Engineer: The target is a DNA-binding protein from Hyphomicrobiales: MSETQKLLREIEEFVRVSPMSETTFGRKAVNDGKLVPRLRAGGSVTLEKAADIRRFIAANAATVAGHSPAVSANRDAEITGGAA

The starting antibody Fv, numbered sequentially along each chain, is: VH: EVQLVESGGGLVQPGGSLRLSCAASGFTDSISDAHWVRQAPGKGLEWVAYINVKFGLTYYADSVKGRFTISADTSKNTAYLQMNSLRAEDTAVYYCARDIYVNGIPLNQMAYWGQGTLVTVSS VL: DIQMTQSPSSLSASVGDRVTITCRASQSISSYLAWYQQKPGKAPKLLIYSATSLQSGVPSRFSGSRSGTDFTLTISSLQPEDFATYYCQQGESPPWTFGQGTKVEIK

In silico complex, binder last:
Amino acid sequence: MSETQKLLREIEEFVRVSPMSETTFGRKAVNDGKLVPRLRAGGSVTLEKAADIRRFIAANAATVAGHSPAVSANRDAEITGGAA
Amino acid sequence: EVQLVESGGGLVQPGGSLRLSCAASGFTDSISDAHWVRQAPGKGLEWVAYINVKFGLTYYADSVKGRFTISADTSKNTAYLQMNSLRAEDTAVYYCARDIYVNGIPLNQMAYWGQGTLVTVSS
Amino acid sequence: DIQMTQSPSSLSASVGDRVTITCRASQSISSYLAWYQQKPGKAPKLLIYSATSLQSGVPSRFSGSRSGTDFTLTISSLQPEDFATYYCQQGESPPWTFGQGTKVEIK
């Protein structure tokens, strides 16, 4: 699994268990609301941005506790269903 | 082989406290996430609380927020639910549960359940 | 909070019947919808996850489908062991709410 694929999985895991949307994640972590779709499409980030993303996840765990905002536009379970 | 075992239920008066435990065994990983789900006698399922240790996240149903605290000790492979200021409406069987994971992503859909522990809050 | 509305609340059916239970979410939950079976005195058992995916060990007579925010659990030919209460549950966002349940009884 590539380093980019590992990073994407970590982001997806965090967003999955938090009320933060993918768009909000991208905007707050690296000022790029299109981050997650870009990584899924095979895009990459610099090592510096990857480190910033991981620091953001570590720092923001407690700040995302609570109820989810109503943001489902970046979720499409049809693609993820049944895939190994 | 994979097992979740709840304990700590019992009879308690209104305003009292109880601490529930959920011991995990047979999983390939240490417990990193857990839900508590309760079911009052003759009623449906109500989600109560969630912890994700990896991200330090906790969530609670509004009905228990401020009174219940979920925690976990990964070295003991055990999750806990501290229940304070108990009310008659907290009377239920309490289940602990863990998510199904697909491609390393938890789906918040519970594949693994314990047998439940009964909490009765009565004068 | 996302509300999950199941229908019917109960139904009576005979062995061999095709049974359909529906669940509607109050807002989009994508395909993050689970179906559980619960027998009296037992913990719930996951049947379907991600709206359509069959959990390991669950008989193929169980299937799930999605149309927008409407979800359906189908039992193609009801067996004696299928008399139970069924719950849907959304896994999209906390609080991860359940439907009120559908009791399937023998006719």

Analyst: All structures and binding effects discussed here are predicted rather than measured.

Engineer: What happens on changing VH proline 106 to phenylalanine in CDR-H3 and VL tyrosine 32 to phenylalanine in CDR-L1?

Analyst: The mutant comes out behind the starting design in the prediction. VH Pro106 rests against target Glu13 and Arg16, while VL Tyr32 hydrogen-bonds to that arginine. The mutant cannot be placed reliably, so neither substitution can be singled out.

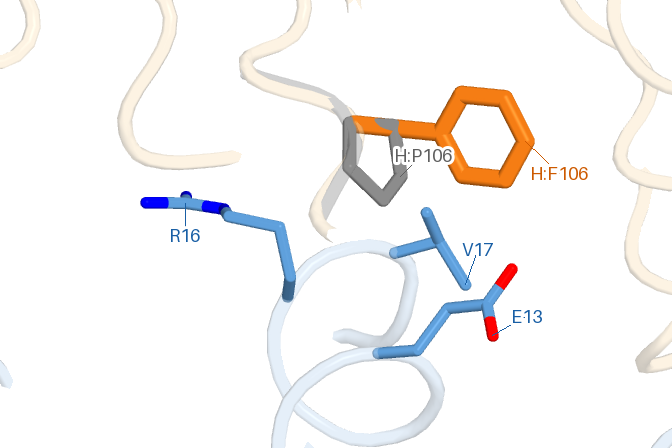
VH proline 106 to phenylalanine, overlaid on the earlier pose, with the old side chain gray, the new orange, and target Glu13, Arg16 and Val17 blue. Throughout, dashed lines are the polar contacts of just the one model drawn; the text counts only contacts that most of the models share.

Engineer: And VH phenylalanine 55 to tryptophan with leucine 57 to arginine, in CDR-H2?

Analyst: This pair also comes out behind, with no dependable binding model. The original residues cover a hydrophobic patch including target Phe14, Val17 and Ile57. Added bulk or charge may suit it poorly.

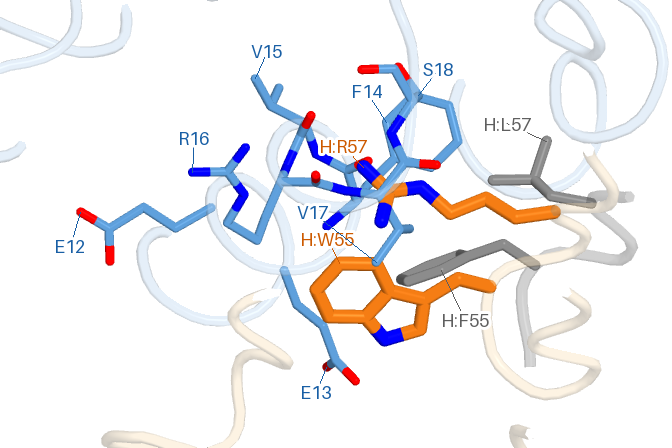
VH phenylalanine 55 to tryptophan and leucine 57 to arginine, overlaid on the earlier pose near target Glu13, Phe14 and Val17.

Engineer: What about VL serine 31 to valine in CDR-L1 and serine 93 to arginine in CDR-L3?

Analyst: The prediction is about level, so the starting design stays. VL position 31 has no stable contact either way, and position 93 merely goes from grazing target Arg16 to grazing Pro19. VL Pro94 gains packing against target Pro19, but VL Tyr32 loses its hydrogen bond.

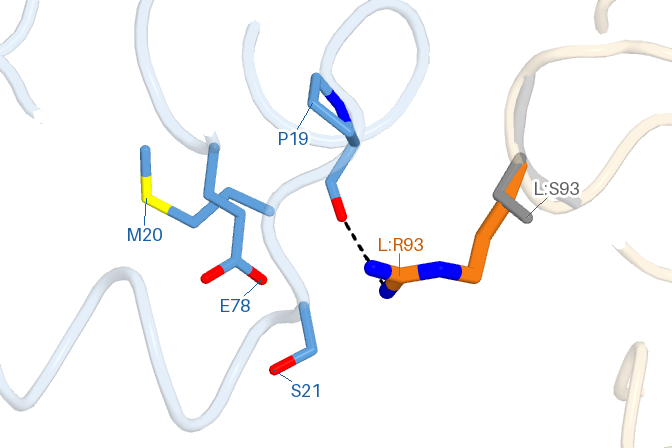
VL serine 93 to arginine, with target Pro19, Met20 and Ser21.

Engineer: How does VL glycine 91 to asparagine, in CDR-L3, fare?

Analyst: It comes out ahead in the prediction and becomes the best design so far. Both residues hydrogen-bond to target Arg16 through their backbone. The pose shifts, giving VH Pro106 a backbone hydrogen bond to that arginine, which may outweigh losing the VL Tyr32 bond and some packing on target Glu13 and Val17.

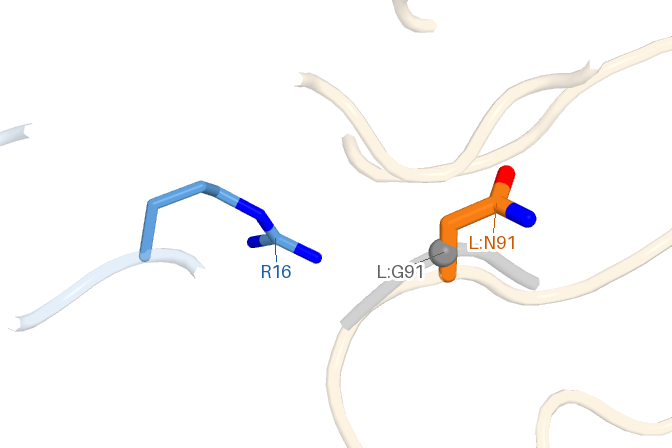
VL glycine 91 to asparagine, with target Arg16.

Engineer: And VH asparagine 52 to histidine, in CDR-H2?

Analyst: The prediction puts it ahead, and it is carried forward. Histidine keeps the contact with target Val17 and adds packing and a hydrogen bond to Glu13. Its polar ring plausibly suits a spot where acidic and hydrophobic residues meet, although VH Lys54 and Phe55 lose some packing.

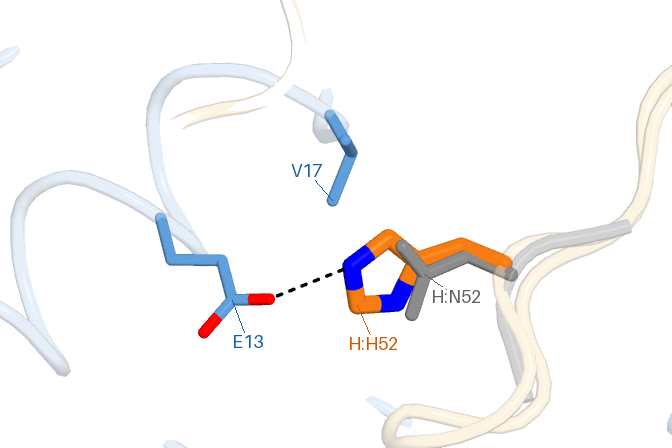
VH asparagine 52 to histidine, with target Glu13 and Val17.

Engineer: What does VH isoleucine 105 to valine do in CDR-H3?

Analyst: It comes out about even and is not kept. Both side chains lie against target Glu12, Glu13 and Arg16, so isoleucine's extra carbon seems dispensable.

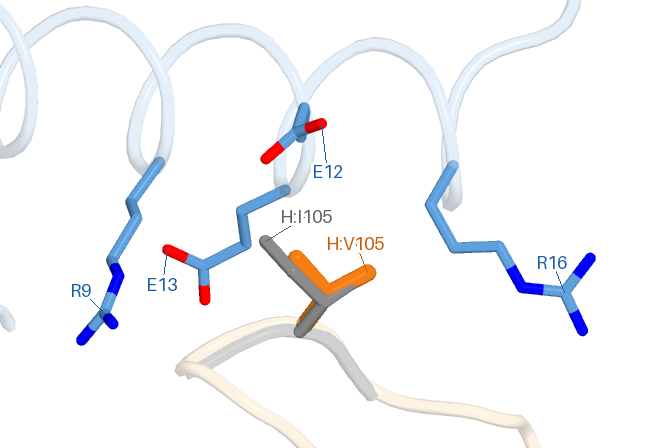
VH isoleucine 105 to valine, with target Arg9, Glu12, Glu13 and Arg16.

Engineer: In the same loop, what about VH asparagine 103 to glutamate?

Analyst: The prediction hardly moves, so asparagine stays. A glancing contact with target Arg9 becomes a salt bridge, but the cost of taking water away from the charges may cancel their attraction.

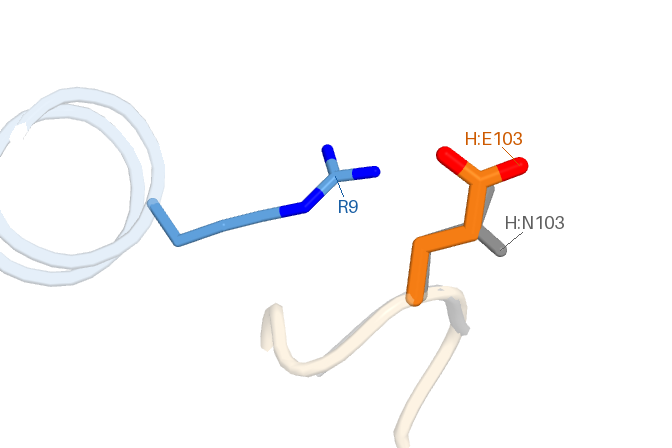
VH asparagine 103 to glutamate, with target Arg9.

Engineer: Back in CDR-L3, how about VL asparagine 91 to glutamine?

Analyst: That comes out behind the best design so far. Its own backbone bond to target Arg16 survives, but those from VH Pro106 and Leu107 disappear. The longer side chain may unsettle CDR-H3 around the arginine, and regained packing on target Glu13 and Val17 apparently cannot compensate.

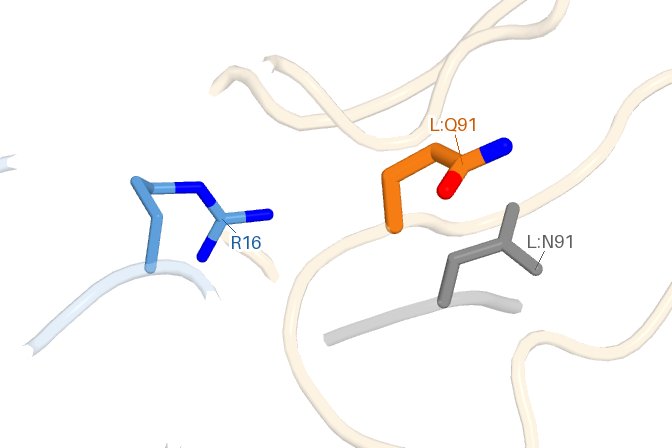
VL asparagine 91 to glutamine, with target Arg16.

Engineer: And VH glycine 56 to leucine with leucine 57 to alanine, in CDR-H2?

Analyst: Together they fall behind in the prediction. VH Leu56 reaches target Gly82, and VH Ala57 still meets target Val17. Losing glycine's flexibility or leucine's bulk could be responsible, but the contacts do not settle it.

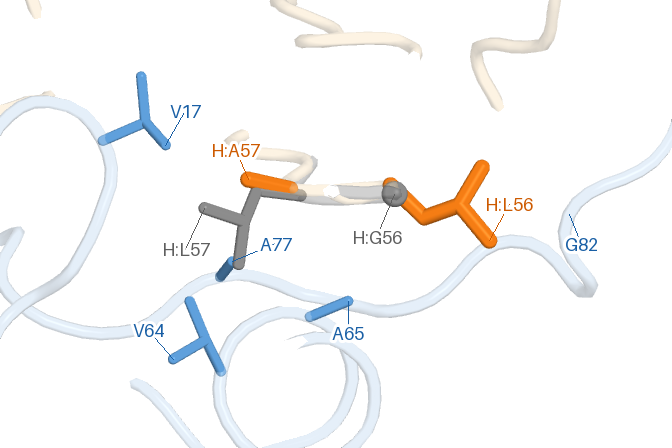
VH glycine 56 to leucine and leucine 57 to alanine, with target Val17, Val64 and Gly82.

Engineer: What follows from VH tyrosine 50 to isoleucine, in that loop?

Analyst: The mutant comes out far behind, without a trustworthy pose. Tyrosine only brushes target Val17, too little to explain such a loss. Its ring may instead support the antibody's own loops.

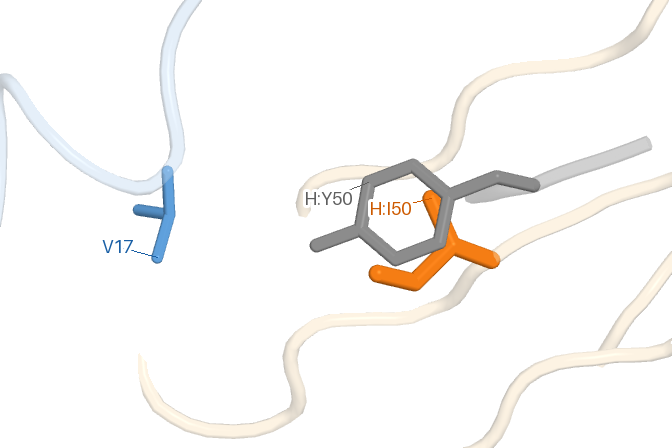
VH tyrosine 50 to isoleucine, with target Val17.

Engineer: And VH tyrosine 59 to isoleucine, further along CDR-H2?

Analyst: It lands behind in the prediction. Tyrosine hydrogen-bonds to the backbone of target Val17, whereas isoleucine has no hydroxyl and scarcely reaches that residue. The missing bond is the likely cost.

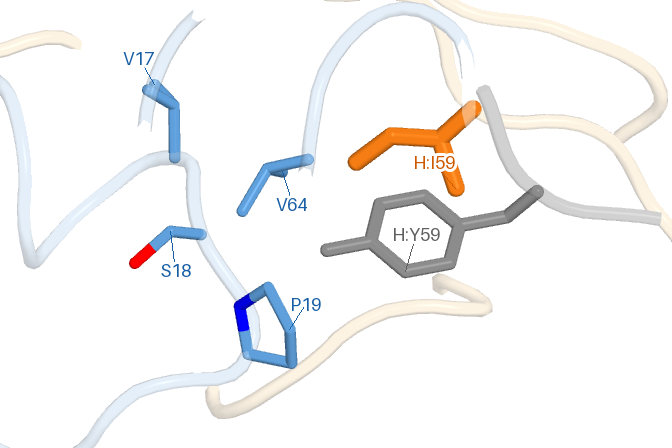
VH tyrosine 59 to isoleucine, with target Val17, Ser18 and Pro19.

Engineer: What about VH leucine 57 to phenylalanine with threonine 58 to isoleucine, also in CDR-H2?

Analyst: This mutant comes out ahead, and both substitutions are kept. Where leucine touches only target Val17, phenylalanine spreads across Phe14, Val17, Ser18 and Pro19. VH position 58, previously without a lasting contact, now meets target Pro69. Broader hydrophobic coverage probably helps, though each substitution's share is unknown.

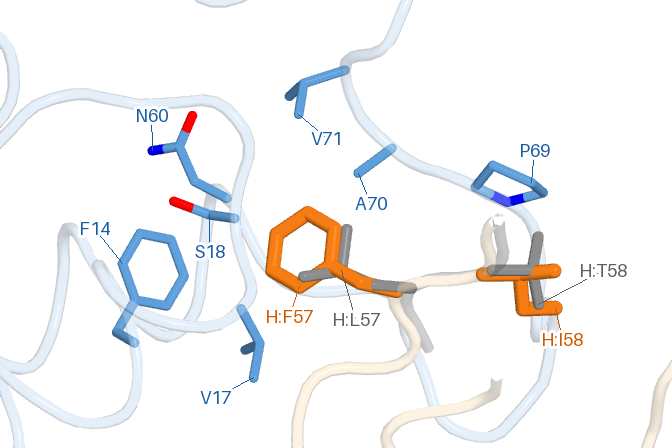
VH leucine 57 to phenylalanine and threonine 58 to isoleucine, with target Phe14, Val17, Ser18 and Pro69.

Engineer: How do VH serine 32 to asparagine in CDR-H1 and VL tryptophan 96 to tyrosine in CDR-L3 fare?

Analyst: They come out ahead in the prediction, and both join the best design so far. Unlike the shorter serine, VH Asn32 hydrogen-bonds to target Glu13, and VH Ile58 gains contact with target His67. Neither residue at VL position 96 steadily touches the target, but an indirect contribution remains possible.

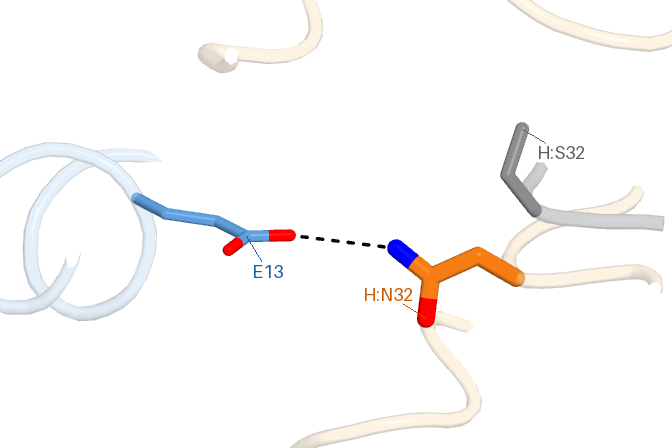
VH serine 32 to asparagine, with target Glu13.

Engineer: And VH phenylalanine 57 to threonine, in CDR-H2?

Analyst: The prediction puts it far behind. Threonine retains target Val17 but loses Phe14, Ser18 and Pro19, and the antibody adopts a different pose. This suggests that the large ring anchors the loop.

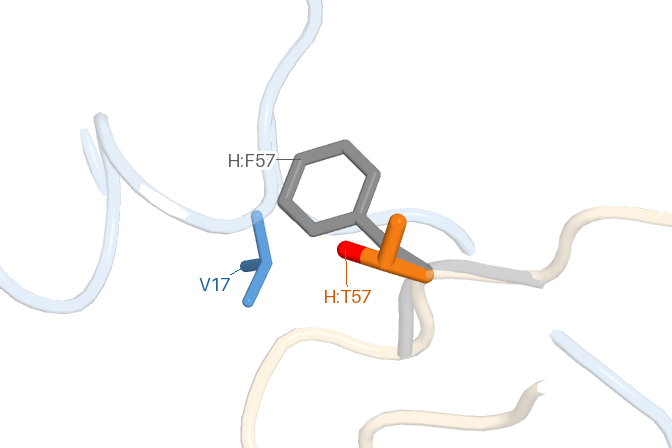
VH phenylalanine 57 to threonine, with target Val17.

Engineer: What about VL glutamate 92 to leucine, in CDR-L3?

Analyst: It comes out roughly level, so glutamate stays. The hydrogen bond to target Arg16 uses the antibody's backbone and survives, which may explain why the charge is dispensable.

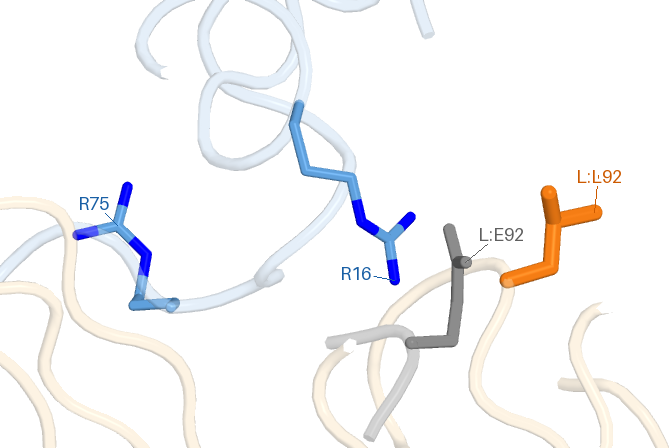
VL glutamate 92 to leucine, with target Arg16 and Arg75.

Engineer: Which design is best overall?

Analyst: The one combining VH Asn32, His52, Phe57 and Ile58 with VL Asn91 and Tyr96. It comes out far ahead of the start in the prediction, with moderate confidence in the modelled interface. Its sequence is: VH: EVQLVESGGGLVQPGGSLRLSCAASGFTDSINDAHWVRQAPGKGLEWVAYIHVKFGFIYYADSVKGRFTISADTSKNTAYLQMNSLRAEDTAVYYCARDIYVNGIPLNQMAYWGQGTLVTVSS VL: DIQMTQSPSSLSASVGDRVTITCRASQSISSYLAWYQQKPGKAPKLLIYSATSLQSGVPSRFSGSRSGTDFTLTISSLQPEDFATYYCQQNESPPYTFGQGTKVEIK

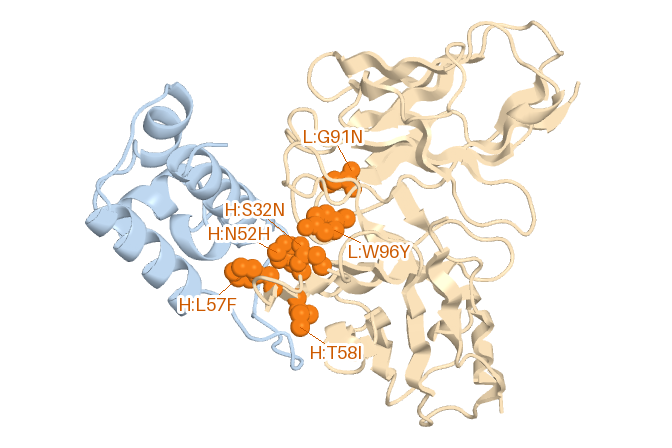
The whole final complex, with the target pale blue, the antibody pale orange and the substituted side chains as orange spheres.

Engineer: What does this target want from a binder?

Analyst: The predictions favor engaging three neighboring sites. Target Glu13 suits hydrogen-bond donors and a positive charge, supplied by VH Asn32, His52 and Lys54. The patch around target Phe14 and Val17 suits aromatic rings at VH positions 55 and 57, with VH Tyr59 bonding to the target backbone and hydrophobic VH Ile58 against a nearby target loop. Target Arg16 is held mostly by backbone groups from VH Pro106 and Leu107 and VL Asn91 and Glu92, helped by VH Asn108. Loop shape seems to matter most there, with asparagine preferred over glycine or glutamine at VL position 91.

The predictions disfavor isoleucine in place of VH Tyr50 or Tyr59, and a small side chain at VH position 57. An added salt bridge to target Arg9 brings no clear predicted gain.